# Side-chain changes in a minibinder against a Clostridium ASCH/PUA domain protein

An arginine projects from a strand of the target, an ASCH/PUA domain-containing protein from Clostridium, bringing positive charge to a site rich in hydrophobic side chains. The binder is a helical minibinder of 72 residues.

Target sequence: MKLHKLKILPKYYEKVLSKEKMFEIRKDDRNFKVGDIIRLCEHDGKEFTGRDSLYTVTYKLNGGEYGLEEGYCILSISPYEEINKNQIENIIWHIENNREFSGDTRVLNDVLKALKNIEKCLK

Starting binder: QEEEEESEEESKKELKKQLREAKKAFKALFKGLAKIAKSSDFNSKKGKSEYKILAKAAIIVEVIISKLEDAL

That arginine, target Arg39, meets binder Ser66, Lys67 and Asp70 on helix 2, while binder helix 1 lies along target Val111, Ala114 and Cys121. All structures and outcomes here are computational predictions, not measurements. Each round changes the parent, meaning the best binder so far, and is judged against it.

## 1. Glu62Gln and Asp70Tyr

For binding to the target, Glu62Gln with Asp70Tyr is predicted to be highly detrimental. In the parent, Glu62 touches target Leu3, and Asp70 forms salt bridges with target Lys5 and Arg39. The variant cannot be placed reliably. Lost charge pairing is a plausible cause, but neither change is isolated.

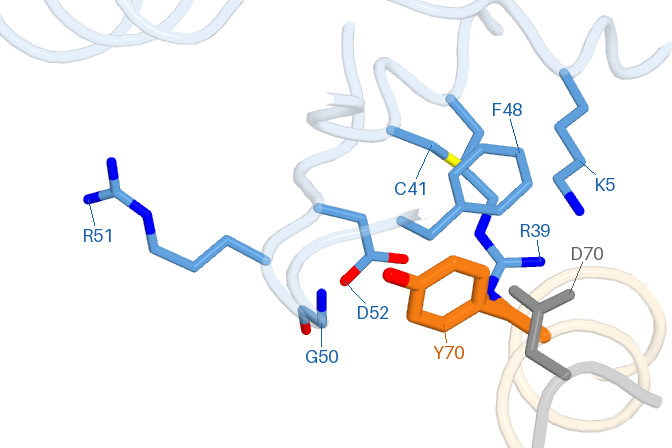
Asp70Tyr near target Lys5 and Arg39, with the old side chain gray, the new one orange and target residues blue. Throughout, dashed lines are the polar contacts of just the one model drawn; only those that persist from model to model count as bonds in the text.

## 2. Ser66Trp

Against the target, Ser66Trp makes for a much worse predicted binder. The serine hydrogen-bonds to target Arg39 through both backbone and side chain. No dependable complex emerges with tryptophan, suggesting that a bulky ring cannot replace the small hydroxyl.

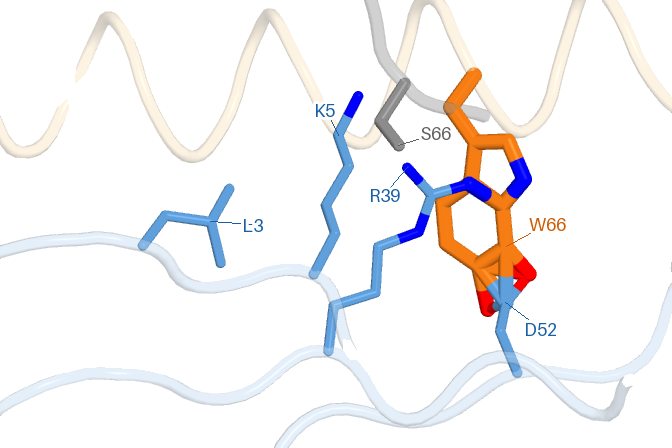
Ser66Trp near target Leu3, Lys5, Arg39 and Asp52.

## 3. Leu29Glu and Glu50Thr

The Leu29Glu, Glu50Thr variant shows sharply reduced predicted binding. In the parent, Leu29 rests on target Val111, while Glu50 contacts target Phe101 and hydrogen-bonds to target Ser102. The variant's placement is uncertain. Either charging a hydrophobic contact or shortening a hydrogen-bonding side chain could be responsible.

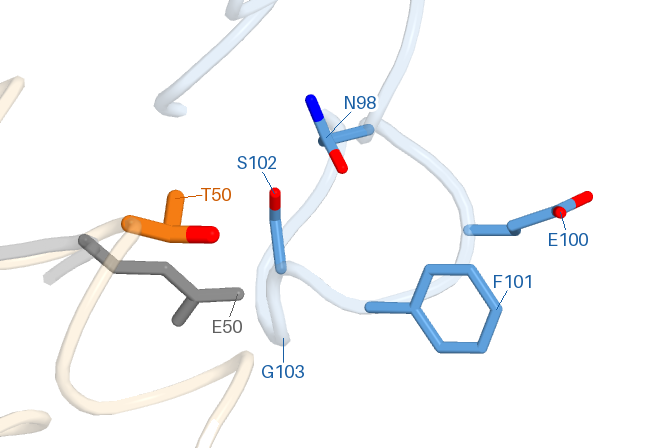
Glu50Thr near target Phe101 and Ser102.

## 4. Lys67Arg

For Lys67Arg, the computed binding outlook is strongly positive. Lysine merely lies against target Arg39. Arginine keeps that contact and adds salt bridges to target Asp52 and Glu82, which probably outweigh the nearby like charge. Binder Ile64 also gains contact with target Leu122. This variant becomes the parent.

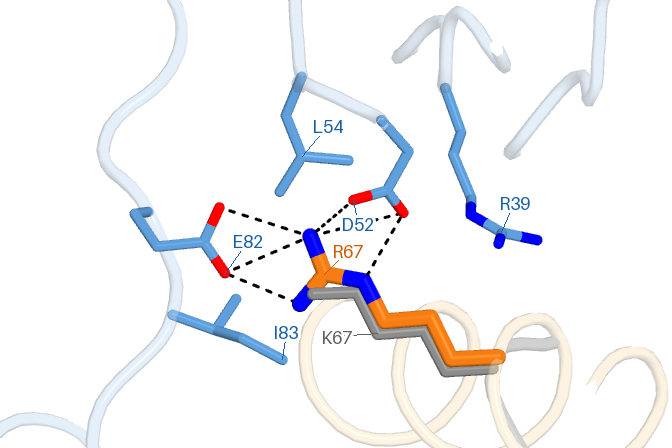
Lys67Arg among target Arg39, Asp52 and Glu82.

## 5. Lys56Ser and Ser66Trp

With Lys56Ser and Ser66Trp present, the binder's hold is expected to loosen greatly. Position 56 trades contact with target Gln87 for a glancing touch on target Ile91. Trp66 spreads over target Leu3, His4, Lys5 and Arg39 but loses the serine's hydrogen bonds. Taken with round 2, this suggests that added bulk is a poor exchange for them.

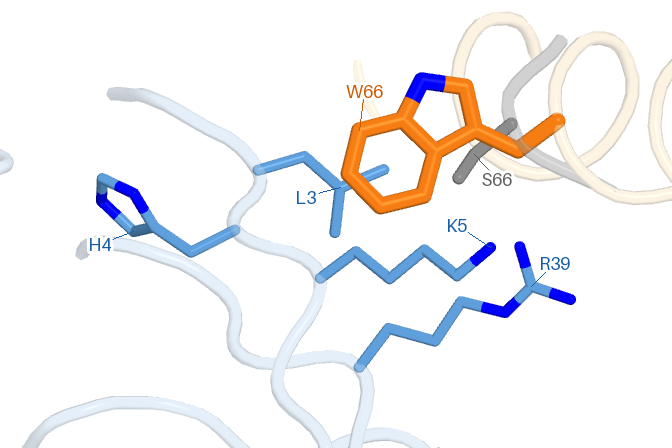
Ser66Trp beside target Leu3, His4, Lys5 and Arg39.

## 6. Glu50Tyr and Arg67His

Glu50Tyr with Arg67His is highly detrimental to modelled binding. Tyr50 gives up hydrogen bonding to target Ser102 and lies against target Asn98, Phe101 and Leu108. His67 hydrogen-bonds to target Arg39 and Asp52, but this shorter, mostly neutral residue lacks arginine's salt bridges. Either loss could matter.

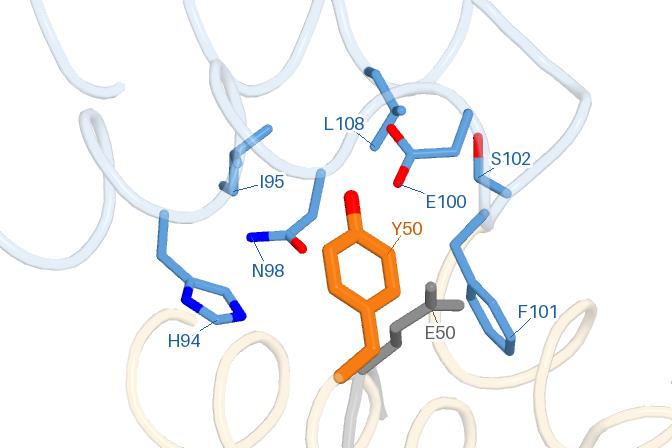
Glu50Tyr near target Asn98, Phe101, Ser102 and Leu108.

## 7. Glu62Leu

Glu62Leu makes for an essentially unchanged binder in the prediction. Both side chains contact target Leu3, so the charge appears dispensable here. The parent keeps Glu62.

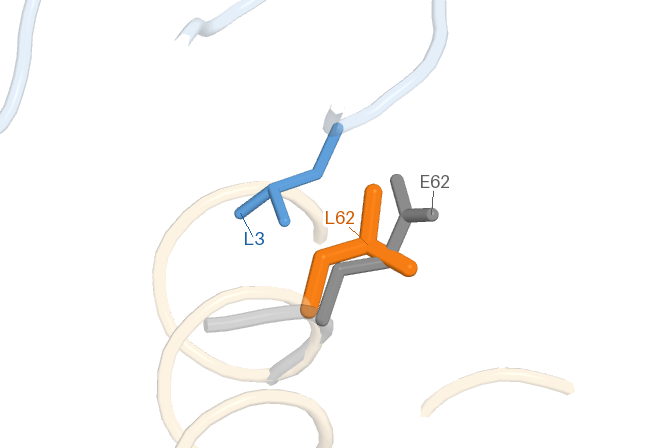
Glu62Leu beside target Leu3.

## 8. Glu21Asp and Ala57Asp

The Glu21Asp, Ala57Asp variant shows improved predicted binding. Asp21 keeps the hydrogen bond to target Asn117 and adds contact with target Ala114 and Ile118. Asp57 stays on target Ile91 and gains a hydrogen bond to target His94. The binder also shifts, and its Leu29 leaves target Val111 to lie against target Ile91 and Ile95. Neither change can take sole credit, and both pass into the new parent.

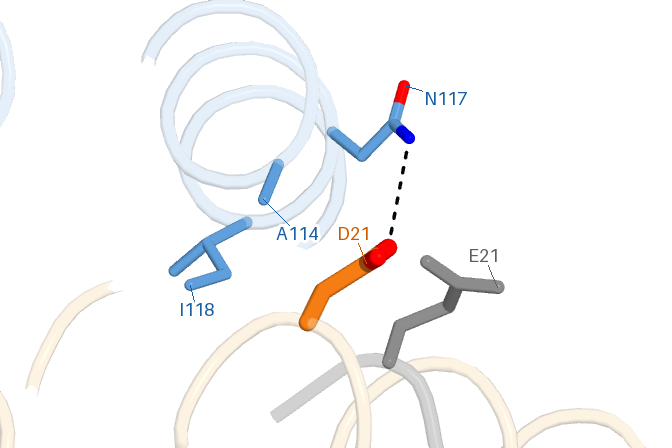
Glu21Asp beside target Ala114, Asn117 and Ile118.

## 9. Glu6Leu

For Glu6Leu, the predicted binding outlook is strongly negative. Neither residue, early in helix 1, makes lasting contact with the target. Yet the binder moves, and its Asp21 loses target Ala114 and Asn117. Local contacts do not explain this.

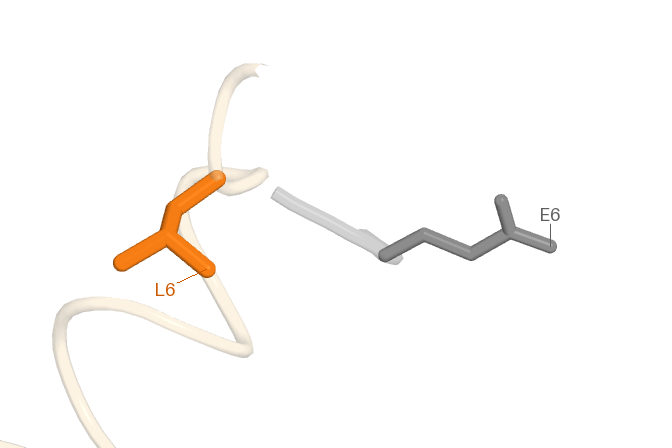
Glu6Leu, with the old binder overlaid on the new pose and no target residue close enough to draw.

## 10. Glu6Leu and Glu50Tyr

When Glu6Leu and Glu50Tyr are both present, the binder's hold is predicted to loosen greatly. Glu50 has no stable contact in this parent, whereas Tyr50 reaches target Asn98 and Phe101. The binder again shifts and loses the Asp21 hydrogen bond, so tyrosine does not offset the loss seen with Glu6Leu alone.

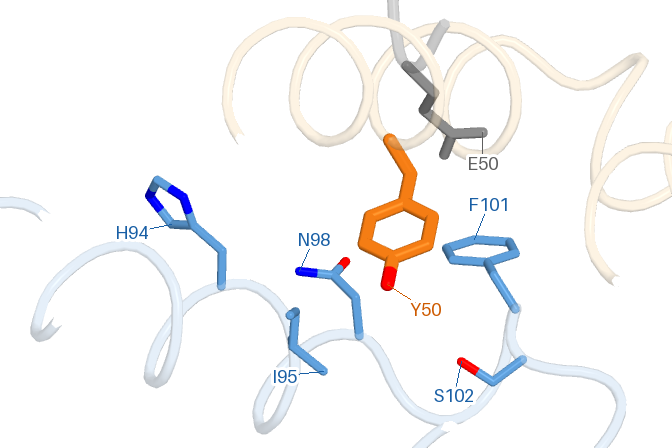
Glu50Tyr near target His94, Asn98 and Phe101.

## 11. Leu29Phe

For binding, Leu29Phe is computed to be highly detrimental. Leucine sits against target Ile91 and Ile95, while phenylalanine instead meets target Ser102, Val107, Leu108 and Val111. The ring may be too large for the original spot, since the binder moves and its Gln18 and Asp21 lose contacts.

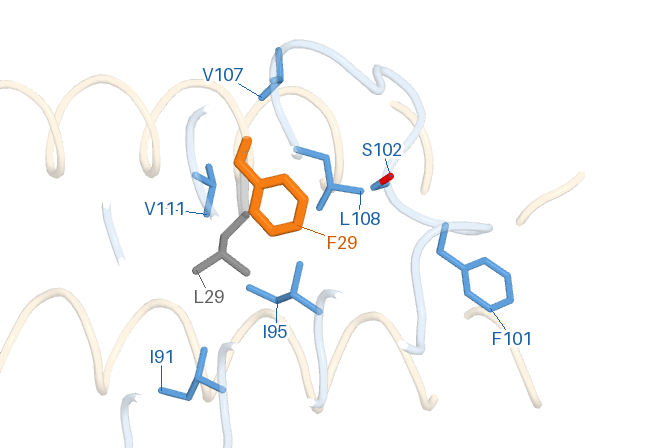
Leu29Phe among target Ile91, Ile95, Val107, Leu108 and Val111.

## 12. Lys17Ala

Against the target, Lys17Ala makes for about the same predicted binder. This helix 1 lysine only grazes target Asn117, and alanine has no persistent contact, so little seems at stake. The change is not kept.

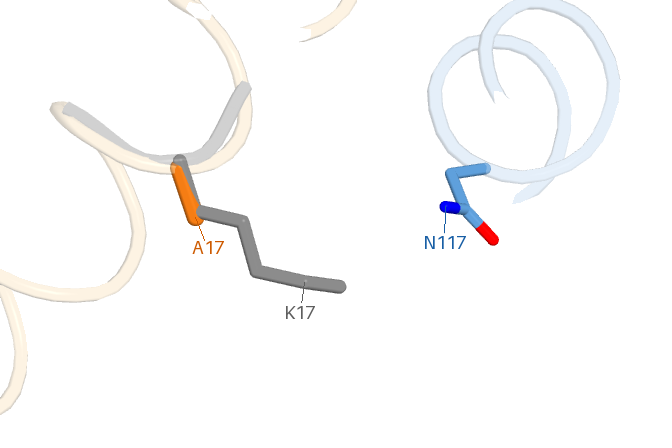
Lys17Ala near target Asn117.

## 13. Leu29Lys

The Leu29Lys variant shows greatly reduced modelled binding. Lysine leaves target Ile91 and Ile95 and only brushes target Val107 and Val111 as the binder shifts. Its charge probably suits this hydrophobic patch poorly, so both size and polarity appear to matter here.

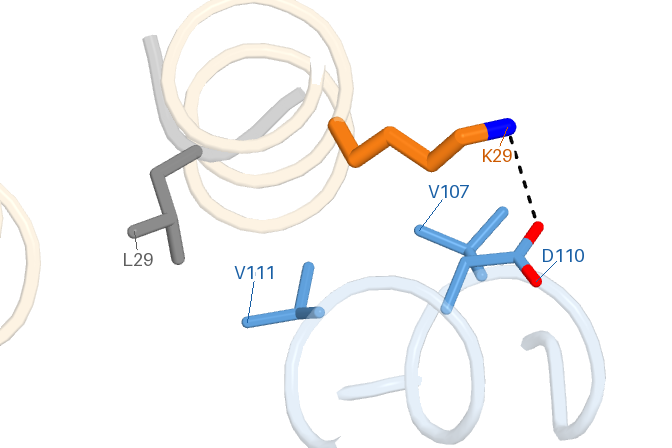
Leu29Lys near target Val107, Asp110 and Val111, with the old binder overlaid on the new pose.

## 14. Glu3Leu

For Glu3Leu, the predicted binding outlook is neutral. Neither side chain engages the target from this position near the binder's N terminus. The parent stays as it is.

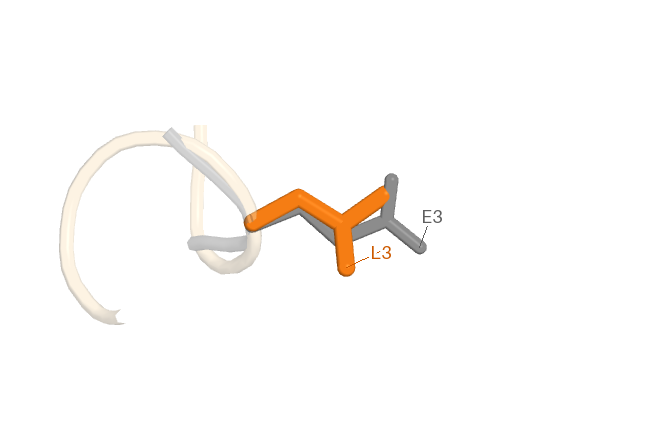
Glu3Leu, with no target residue close enough to draw.

## 15. Ile60Thr and Glu62Leu

With Ile60Thr and Glu62Leu in place, the binder's hold is expected to weaken sharply. Thr60 retains target Ile83 and Ile91 but loses target Gln87, while Leu62 stays on target Leu3. Glu62Leu alone is neutral in an earlier parent, so the likelier cause is the smaller, polar threonine between hydrophobic neighbours.

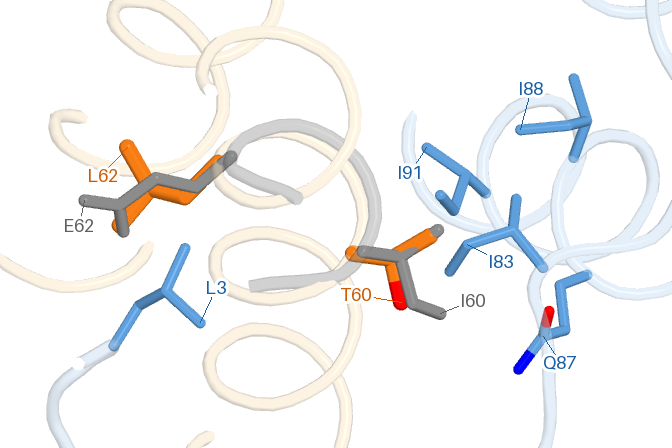
Ile60Thr and Glu62Leu near target Leu3, Ile83, Gln87 and Ile91.

## 16. Arg67Thr

Arg67Thr is highly detrimental to predicted binding. No bound arrangement is modelled with confidence. Short, uncharged threonine presumably cannot replace the salt bridges to target Asp52 and Glu82.

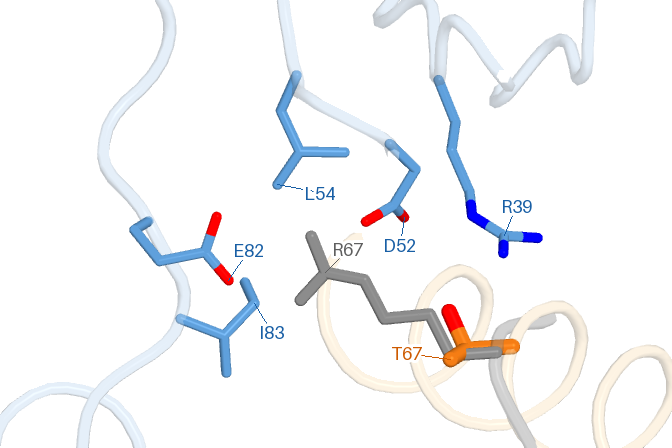
Arg67Thr near target Arg39, Asp52 and Glu82, with the variant overlaid on the parent's pose.

## 17. Gly32Phe and Ile53Glu

Gly32Phe with Ile53Glu makes for a worse predicted binder. Gly32 scarcely reaches target Glu100 and Phe101, whereas phenylalanine settles against target Ile95, Phe101 and Ser102. Glu53 nearly loses the isoleucine's contact with target His94, and binder Ile36 leaves target Glu100. These losses may outweigh the new packing, though the changes are not separated.

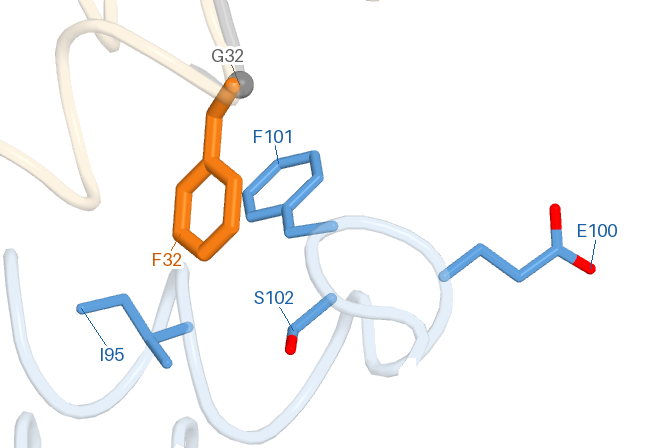
Gly32Phe near target Ile95, Glu100, Phe101 and Ser102.

## 18. Gln18Glu and Glu50Tyr

The Gln18Glu, Glu50Tyr variant shows reduced computed binding. Position 18 leaves target Cys121 to hydrogen-bond with target Asn117, and the previously unengaged position 50 meets target His94, Asn98 and Phe101. The binder shifts and its Asp21 loses its contacts, which may cost more than the new ones provide.

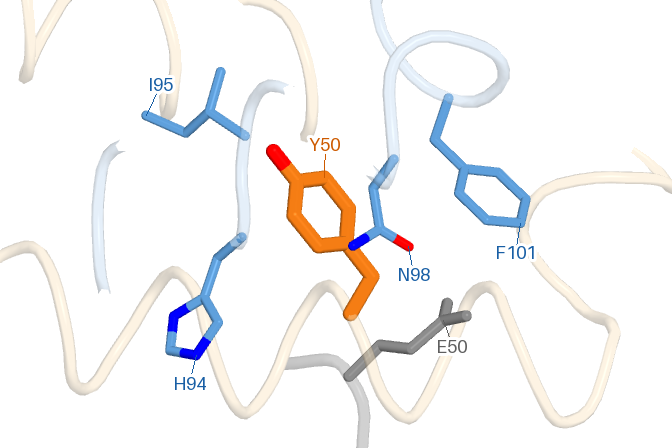
Glu50Tyr beside target His94, Ile95, Asn98 and Phe101.

## 19. Asp21Thr

For Asp21Thr, the modelled binding outlook is strongly negative. Threonine still touches target Ala114 and Ile118 but lacks the hydrogen bond to target Asn117 that both aspartate and glutamate make. Packing alone appears insufficient here.

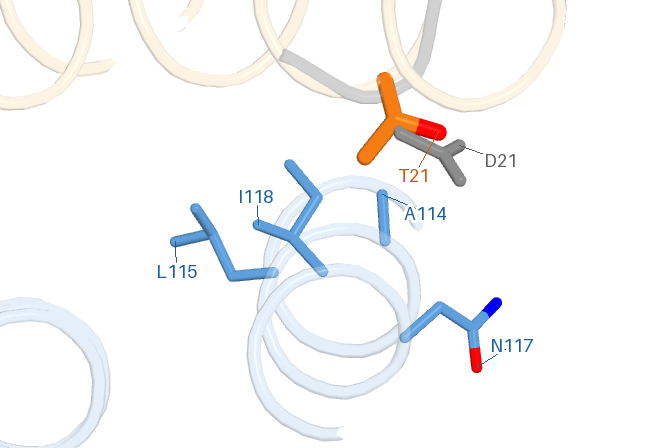
Asp21Thr beside target Ala114, Asn117 and Ile118.

## The best design and what the target favors

The best design comes from round 8 and carries Glu21Asp, Ala57Asp and Lys67Arg. It is predicted to bind far better than the starting binder, and its interface is modelled with confidence.

Final binder: QEEEEESEEESKKELKKQLRDAKKAFKALFKGLAKIAKSSDFNSKKGKSEYKILAKDAIIVEVIISRLEDAL

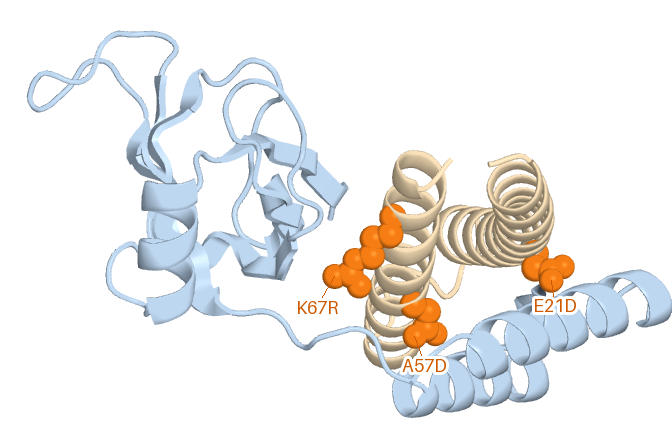
The final complex, with the target pale blue, the binder pale orange and the side chains that differ from the start as orange spheres.

Around target Arg39, the predictions favor a polar cluster on binder helix 2. Arginine at 67 has the clearest support, reaching target Asp52 and Glu82 where lysine does not. Beside it belong a small hydrogen-bonding residue at 66 and probably an acid at 70, facing target Lys5 and Arg39.

Along the target's helices, the models favor aliphatic side chains: leucine at binder position 29 against target Ile91 and Ile95, and probably isoleucine at 60. They also favor aspartates at 21 and 57, introduced only as a pair, which hydrogen-bond to target Asn117 and His94 respectively.

Binder positions 3, 17 and 62 tolerate the single changes tried. The predictions argue against tryptophan at 66, phenylalanine or lysine at 29, threonine at 21 or 67, and leucine at 6, even though that position lies away from the target. No variant with an added aromatic ring improves predicted binding, even where the ring makes new contacts.